Designing a minibinder against structural protein P5

The target is structural protein P5 from Alistipes indistinctus, possibly a single domain of it.

Target sequence: MSNARGIRNNNPGNIRKDGSVWRGEVAGPDKSFKTFETMAWGIRAIYHLLNNYRLLYGCDTIEKMIRRWAPPEDGNDTESYISTVANLSGVPRTSRLTTTDRSVMEPIVRAMLRVETGMDVSAADYNQAWERFLKHKK

Starting binder sequence: SRFERRRERRRELLEMMKNREGLERLEEDARELAAMLKAGELEPNPLTKEFLDDAPEVFEDMEKNGADPELIKELKALAREYKEKYFGRRR

Computed backbone of the complex, before any changes:
């Protein structure tokens, strides 16, 4: 059914605690996953992470990003995840991505959130997330 | 394992360097990284720390595959300064 954990934590990407504190991150009761103050910060965190994947490791396609995001070594069905994101976003899995292009990246992140939570998030949250990503993309 | 994921990431970078288009993509990203490092805009986190552990080999491989040697020289210096600033020795 629905994945309420990501919604409850305002962390729709289910980003794990890693000893660092990200922008918009707040203390929360979940011992394994980060909590963000708002859904917009949680979505922004996903844009931020994907941009870092490209910038630091050359992960500039859906398949490269998803292999790092949900690696098969962690028990994920990574190929199914890649196929689903490419299909839902309409972006071929090997096409080079411009991570600062909202028209490309938002459909990809929407598809990822569908996989992670099974739910859609409001347009307002995506608008705010993108504005925050551009302001704090590093 | 985290070790295996790090090795896979390095291998993916090496594969990109094998052709001109892939190397050009990496150089574009490297120039952006250099600009961010100069401006103090790259905030430290576990991903940037992990990258710095890989960086000496990555920069050397880029240079060997034809990347601009002045860019690589600059990146080495910037990465060293960044590493000292945020992950320097504390006892």
């Amino acid at each position: 059914m629905s994945n309420a954990r990501g919604i409850r934590n305002n962390n729709p990407g289910n980003i794990r605690k890693d000893g660092s504190v990200w922008r918009g991150e707040v203390a929360g009761p979940d011992k394994s996953f980060k909590t963000f103050e708002t859904m917009a910060w949680g979505i922004r965190a996903i844009y931020h992470l994907l941009n870092n994947y490209r910038l630091l490791y050359g992960c500039d396609t859906i398949e490269k990003m998803i292999r790092r995001w949900a690696p098969p070594e962690d028990g994920n069905d990574t190929e199914s995840y890649i196929s689903t994101v490419a299909n839902l976003s309409g972006v071929p899995r090997t096409s080079r991505l411009t991570t600062t292009d909202r028209s490309v990246m938002e459909p990809i992140v929407r598809a990822m959130l569908r996989v992670e939570t099974g739910m859609d998030v409001s347009a307002a949250d995506y608008n705010q997330a993108w504005e925050r990503f551009l302001k704090h993309k590093k | 394992s985290r070790f295996e994921r790090r090795r896979e990431r390095r291998r993916e970078l090496l594969e990109m360097m094998k052709n001109r288009e892939g190397l050009e993509r990496l150089e574009e990203d490297a120039r952006e990284l250099a600009a961010m490092l100069k401006a103090g805009e790259l905030e430290p986190n576990p991903l940037t720390k992990e990258f710095l552990d890989d960086a000496p080999e990555v920069f050397e491989d880029m240079e060997k595959n034809g990347a601009d040697p002045e860019l690589i020289k600059e990146l080495k210096a910037l990465a060293r300064e960044y590493k000292e600033k945020y992950f320097g020795r504390r006892r």

All structures and binding effects described here, however plausible, are computed predictions and not measurements.

1. The variant Met16Trp changes a residue in the binder's first helix that rests against the target's Gly58. Carrying this change, the binder is predicted to bind less readily. The model finds no reliable placement for it, so any explanation is tentative, but the rigid indole may not fit where flexible methionine does. The starting binder remains the working design.

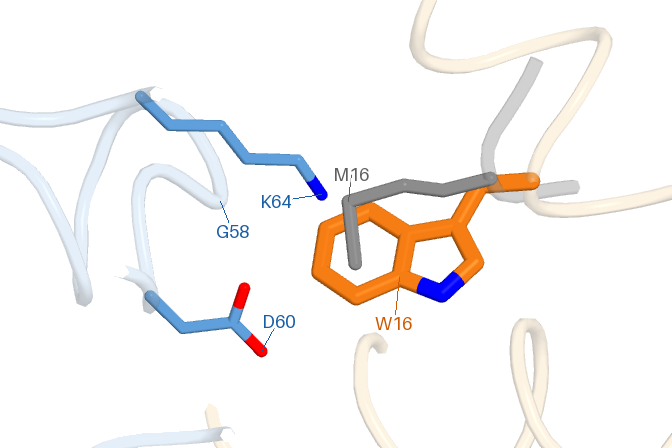
Met16Trp near the target's Gly58, Asp60 and Lys64, with the old side chain gray, the new one orange and target residues blue. The close-ups each come from a single predicted structure, whose polar contacts are dashed; the discussion ignores those that don't recur across predictions.

2. Leu52Val shortens a side chain in the binder's third helix that has no lasting contact with the target. With it in place, predicted binding rises. Valine makes no steady contact either, though binder Asp29 now leans on target Arg54 and binder Leu33 leaves target Leu55. These shifts do not clearly explain the gain. This variant becomes the working design.

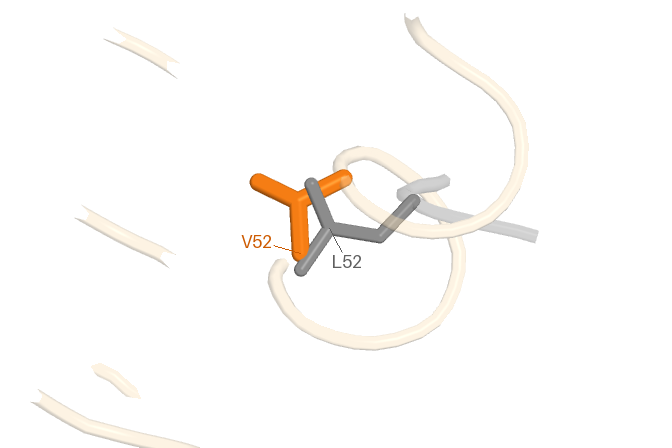
Leu52Val, with no target residue near enough to draw.

3. Asp29Glu lengthens an acid in the binder's second helix. The aspartate lies against the target's Arg54 and Leu55 and forms salt bridges with Arg54 and Arg96, but is also near the like-charged Asp60. On this prediction, the change would make binding much weaker. Glutamate keeps only the Arg54 bridge, and a new one between binder Glu50 and target Arg68 does not compensate. The extra methylene probably overshoots a snug site, and Asp29 stays.

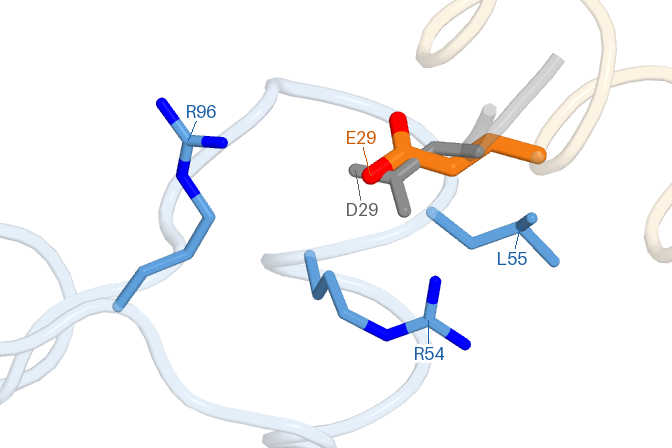
Asp29Glu with the target's Arg54, Leu55 and Arg96.

4. Glu28Arg reverses the charge of a second-helix residue that pairs with the target's Arg96. Modelled binding is weaker than for the working design. The new arginine finds no stable partner, so the lost salt bridge is the likely cost. Glu28 is kept.

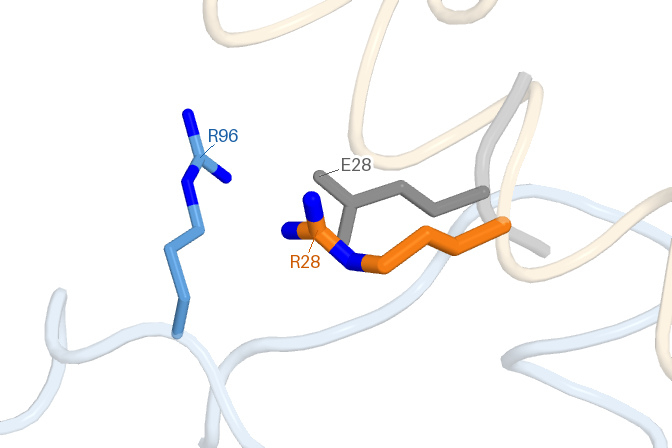
Glu28Arg with the target's Arg96.

5. Arg9Trp replaces a first-helix arginine that lies against the target's Arg68 despite their shared charge. The change is predicted to undermine the interaction. Tryptophan still touches Arg68, which also pairs with binder Glu50. However, binder Glu8 approaches the like-charged target Glu73, and binder Asp29 and Glu43 lose packing against target Arg54 and Arg23, respectively. Relieving one repulsion may unsettle the wider interface, and Arg9 stays.

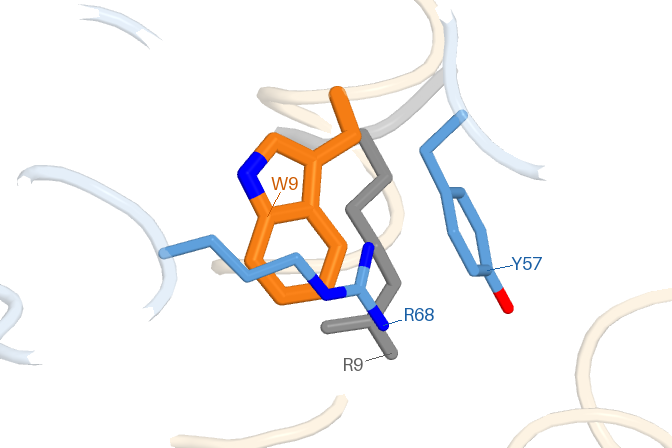
Arg9Trp with the target's Tyr57 and Arg68.

6. Glu32Arg alters a second-helix residue that forms a salt bridge with the target's Arg54 and touches its Leu55. In the model, it appears to impair binding severely. Arginine keeps the Leu55 contact but sets a positive charge beside Arg54. Turning attraction into repulsion probably outweighs a new bridge from binder Glu21 to target Arg96, and the change is dropped.

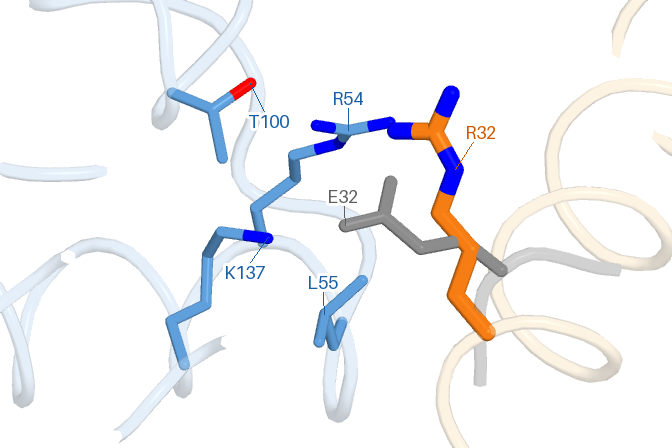
Glu32Arg with the target's Arg54, Leu55, Thr100 and Lys137.

7. Glu43Val falls in the loop between the binder's second and third helices. The glutamate nestles against the target's Arg23 and His48 and makes salt bridges with Arg23 and Arg44. This variant is expected to bind far less readily. Valine only grazes target Val21, presumably lacking both the reach and the charge for this basic patch. Glu43 remains.

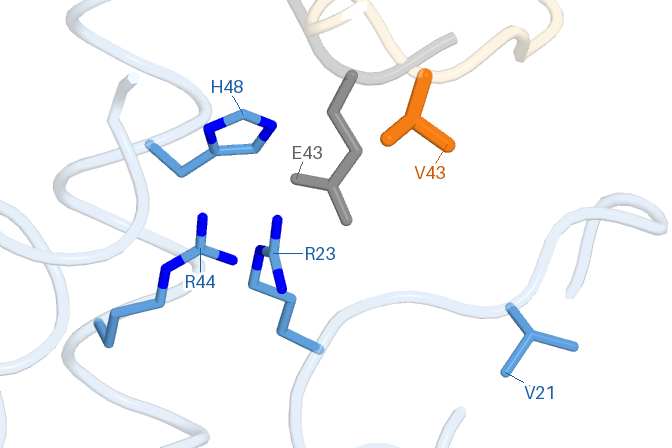
Glu43Val with the target's Val21, Arg23, Arg44 and His48.

8. Phe51Ile removes a third-helix aromatic ring that sits against the target's Leu56. With isoleucine there, predicted binding falls sharply. The resulting complex is too uncertain for its contacts to be read. A branched side chain may be a poor substitute for the broad, flat ring, even though both are hydrophobic. Phe51 is retained.

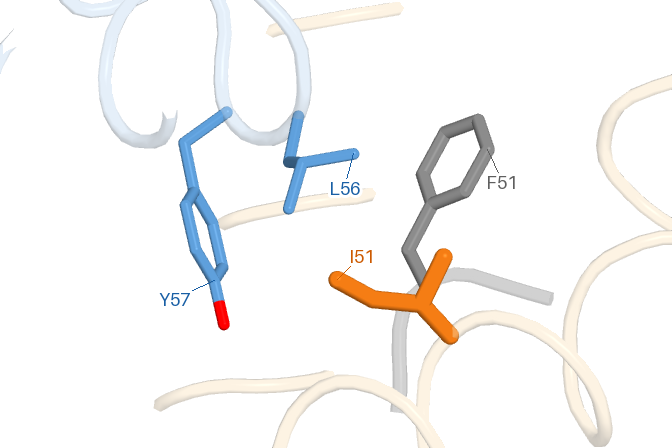
Phe51Ile with the target's Leu56 and Tyr57.

9. Leu13Arg puts a charge in the first helix, where leucine touches the target's Tyr57. The prediction is for weaker binding. Arginine holds no steady contact, and binder Arg5, Arg9 and Met16 lose their hold on target Asp74, Arg68 and Gly58, respectively. Although the binder's loop gains contacts, the helix seems to loosen without its nonpolar support. Leu13 stays.

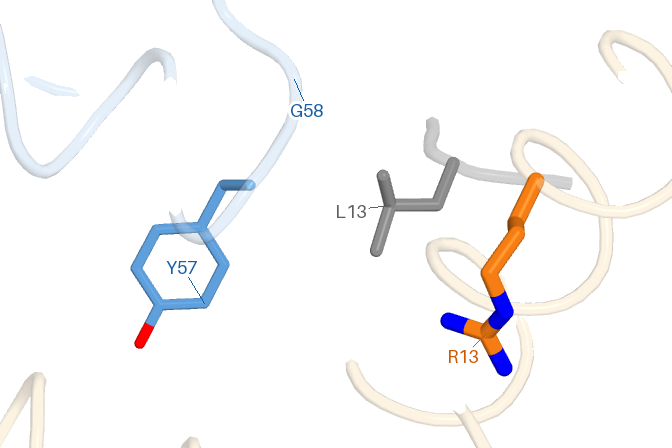
Leu13Arg with the target's Tyr57 and Gly58.

10. Asp29Asn neutralizes the binder aspartate that bridges to the target's Arg54 and Arg96 while lying near its Asp60. Computed binding is stronger than for the working design. Asparagine gives up both salt bridges but hydrogen bonds to the side chain and backbone of Arg54. It still touches target Leu55, which binder Leu33 now rejoins. Unlike glutamate, the amide preserves the original length, and it probably benefits from donating a hydrogen bond and escaping repulsion by Asp60. The change joins Leu52Val in the working design.

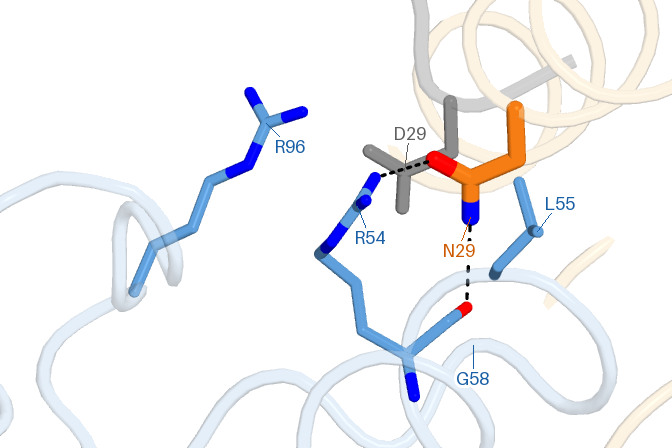
Asp29Asn with the target's Arg54, Leu55, Gly58 and Arg96.

11. Glu41Asp shortens a binder loop residue that rests on the target's Lys138. The modelled interaction is weakened. Aspartate touches target Lys137 and Lys138, hydrogen bonds to the latter's backbone and pairs with Arg23. Meanwhile, binder Glu43 loses its own bridge to Arg23, and binder Leu33 leaves target Leu55. The new contacts may come at the expense of more useful ones, and Glu41 is kept.

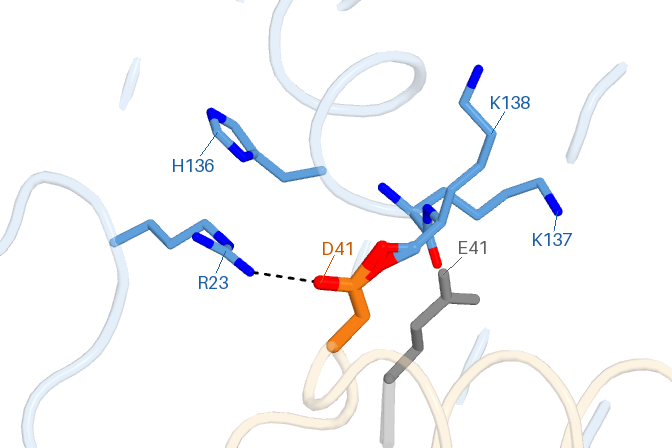
Glu41Asp with the target's Arg23, His136, Lys137 and Lys138.

12. Glu32Trp places a large, neutral ring at the binder position that pairs with the target's Arg54 and touches Leu55. It appears to impair predicted binding greatly. Tryptophan reaches target Leu55 and Thr100, but the salt bridge is gone, as is the hydrogen bond from binder Phe51's backbone to target Tyr57. Both replacements at position 32 keep the Leu55 contact and forfeit the bridge, suggesting that the negative charge matters most. Glu32 remains.

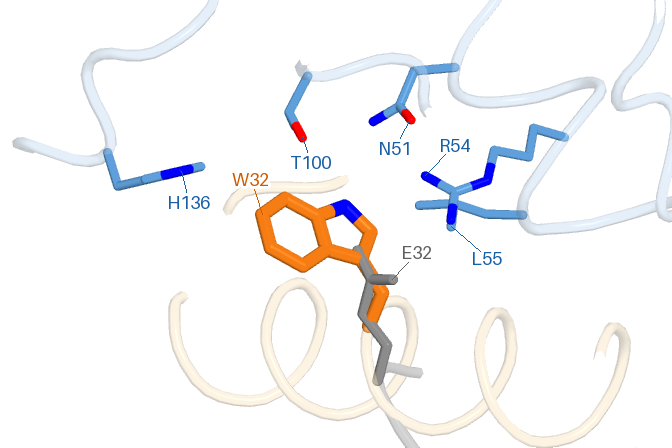
Glu32Trp with the target's Asn51, Arg54, Leu55, Thr100 and His136.

13. Glu50Asp shortens a third-helix residue that hydrogen bonds to the target's Tyr57 and pairs with its Arg68. The binder is predicted to bind much as before. Aspartate loses the salt bridge and bonds to Tyr57 through its backbone. Binder Asp54 also gains a hydrogen bond to Tyr57, and binder Arg9 no longer crowds the charge of Arg68, so gains and losses may cancel. The working design keeps Glu50.

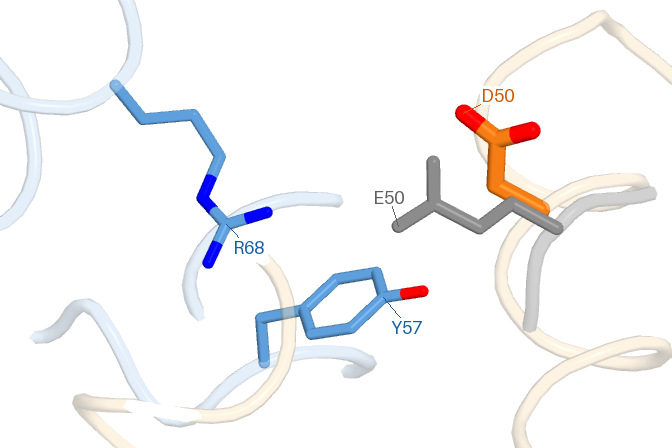
Glu50Asp with the target's Tyr57 and Arg68.

14. Leu47Val trims a third-helix side chain that contacts the target's Asn52, Tyr53, Leu56 and Tyr57. With this change, modelled binding rises. Valine touches only Asn52 and Tyr53. Binder Asn45 gains a hydrogen bond to target Asn52, while binder Glu50 loses its bond to Tyr57. A somewhat smaller hydrophobic group may let this end of the helix settle better. The change is carried into the working design.

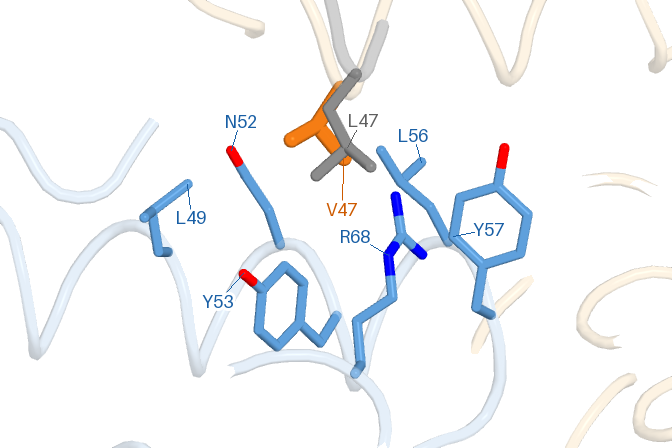
Leu47Val with the target's Leu49, Asn52, Tyr53, Leu56, Tyr57 and Arg68.

15. Val47Ala cuts the same binder side chain, now touching the target's Asn52 and Tyr53, down to a methyl group. On this prediction, binding would be far weaker. Alanine makes only a backbone hydrogen bond to target Tyr57. Binder Asn45 loses its bond to target Asn52, and binder Glu41 its salt bridge to target Lys138. Alanine probably underfills a site that valine fits more comfortably than leucine, and Val47 stays.

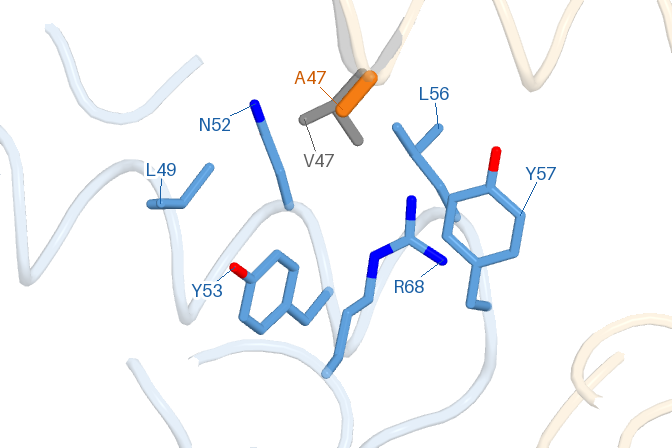
Val47Ala with the target's Leu49, Asn52, Tyr53, Leu56, Tyr57 and Arg68.

16. Asp54Glu extends a third-helix residue that only brushes the target's Tyr57. Predicted binding is about the same as for the working design. Glutamate reaches far enough to hydrogen bond to Tyr57, but such a bond may add little if it merely replaces one to water. The binder keeps Asp54.

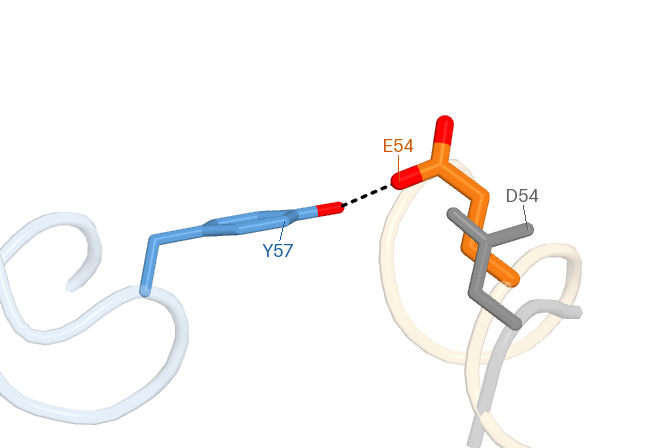
Asp54Glu with the target's Tyr57.

The best design overall carries Asp29Asn/Leu47Val/Leu52Val. It is predicted to bind far better than the starting binder, and its interface is modelled with confidence.

Final binder sequence: SRFERRRERRRELLEMMKNREGLERLEENARELAAMLKAGELEPNPVTKEFVDDAPEVFEDMEKNGADPELIKELKALAREYKEKYFGRRR

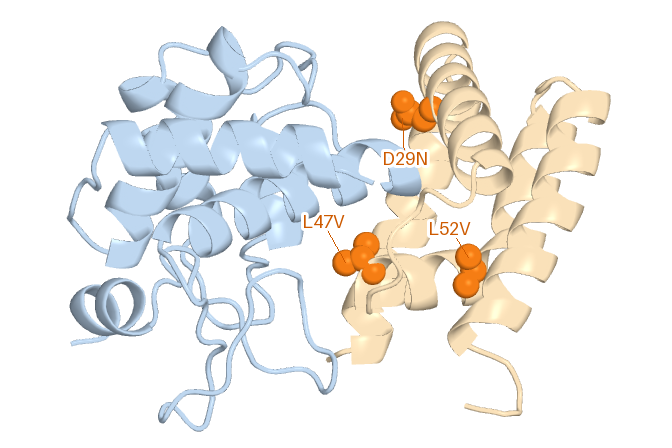
The final complex, with the target pale blue, the binder pale orange and the side chains that differ from the start as orange spheres.

The predictions favor a binder that covers the target's Tyr53 and its Leu55 to Gly58 stretch with well-sized nonpolar side chains. In the binder, that means leucine at 13, methionine at 16, valine at 47 and phenylalanine at 51, supported by the untested Leu33 and Met36. Valine is also preferred at 52, for reasons the contacts leave unclear.

Around this core, the predictions favor binder acids facing the target's basic residues: Glu28 toward Arg96, Glu32 toward Arg54, Glu41 toward Lys138, and Glu43 toward Arg23 and Arg44. Binder position 29, close to both target Arg54 and Asp60, does best with a short, neutral amide, while 50 and 54 accept either acid. The predictions argue against tryptophan at binder positions 9, 16 and 32, arginine at 13, 28 and 32, lengthening 29, shortening 41, removing the acid at 43 or the ring at 51, and shrinking 47 to alanine.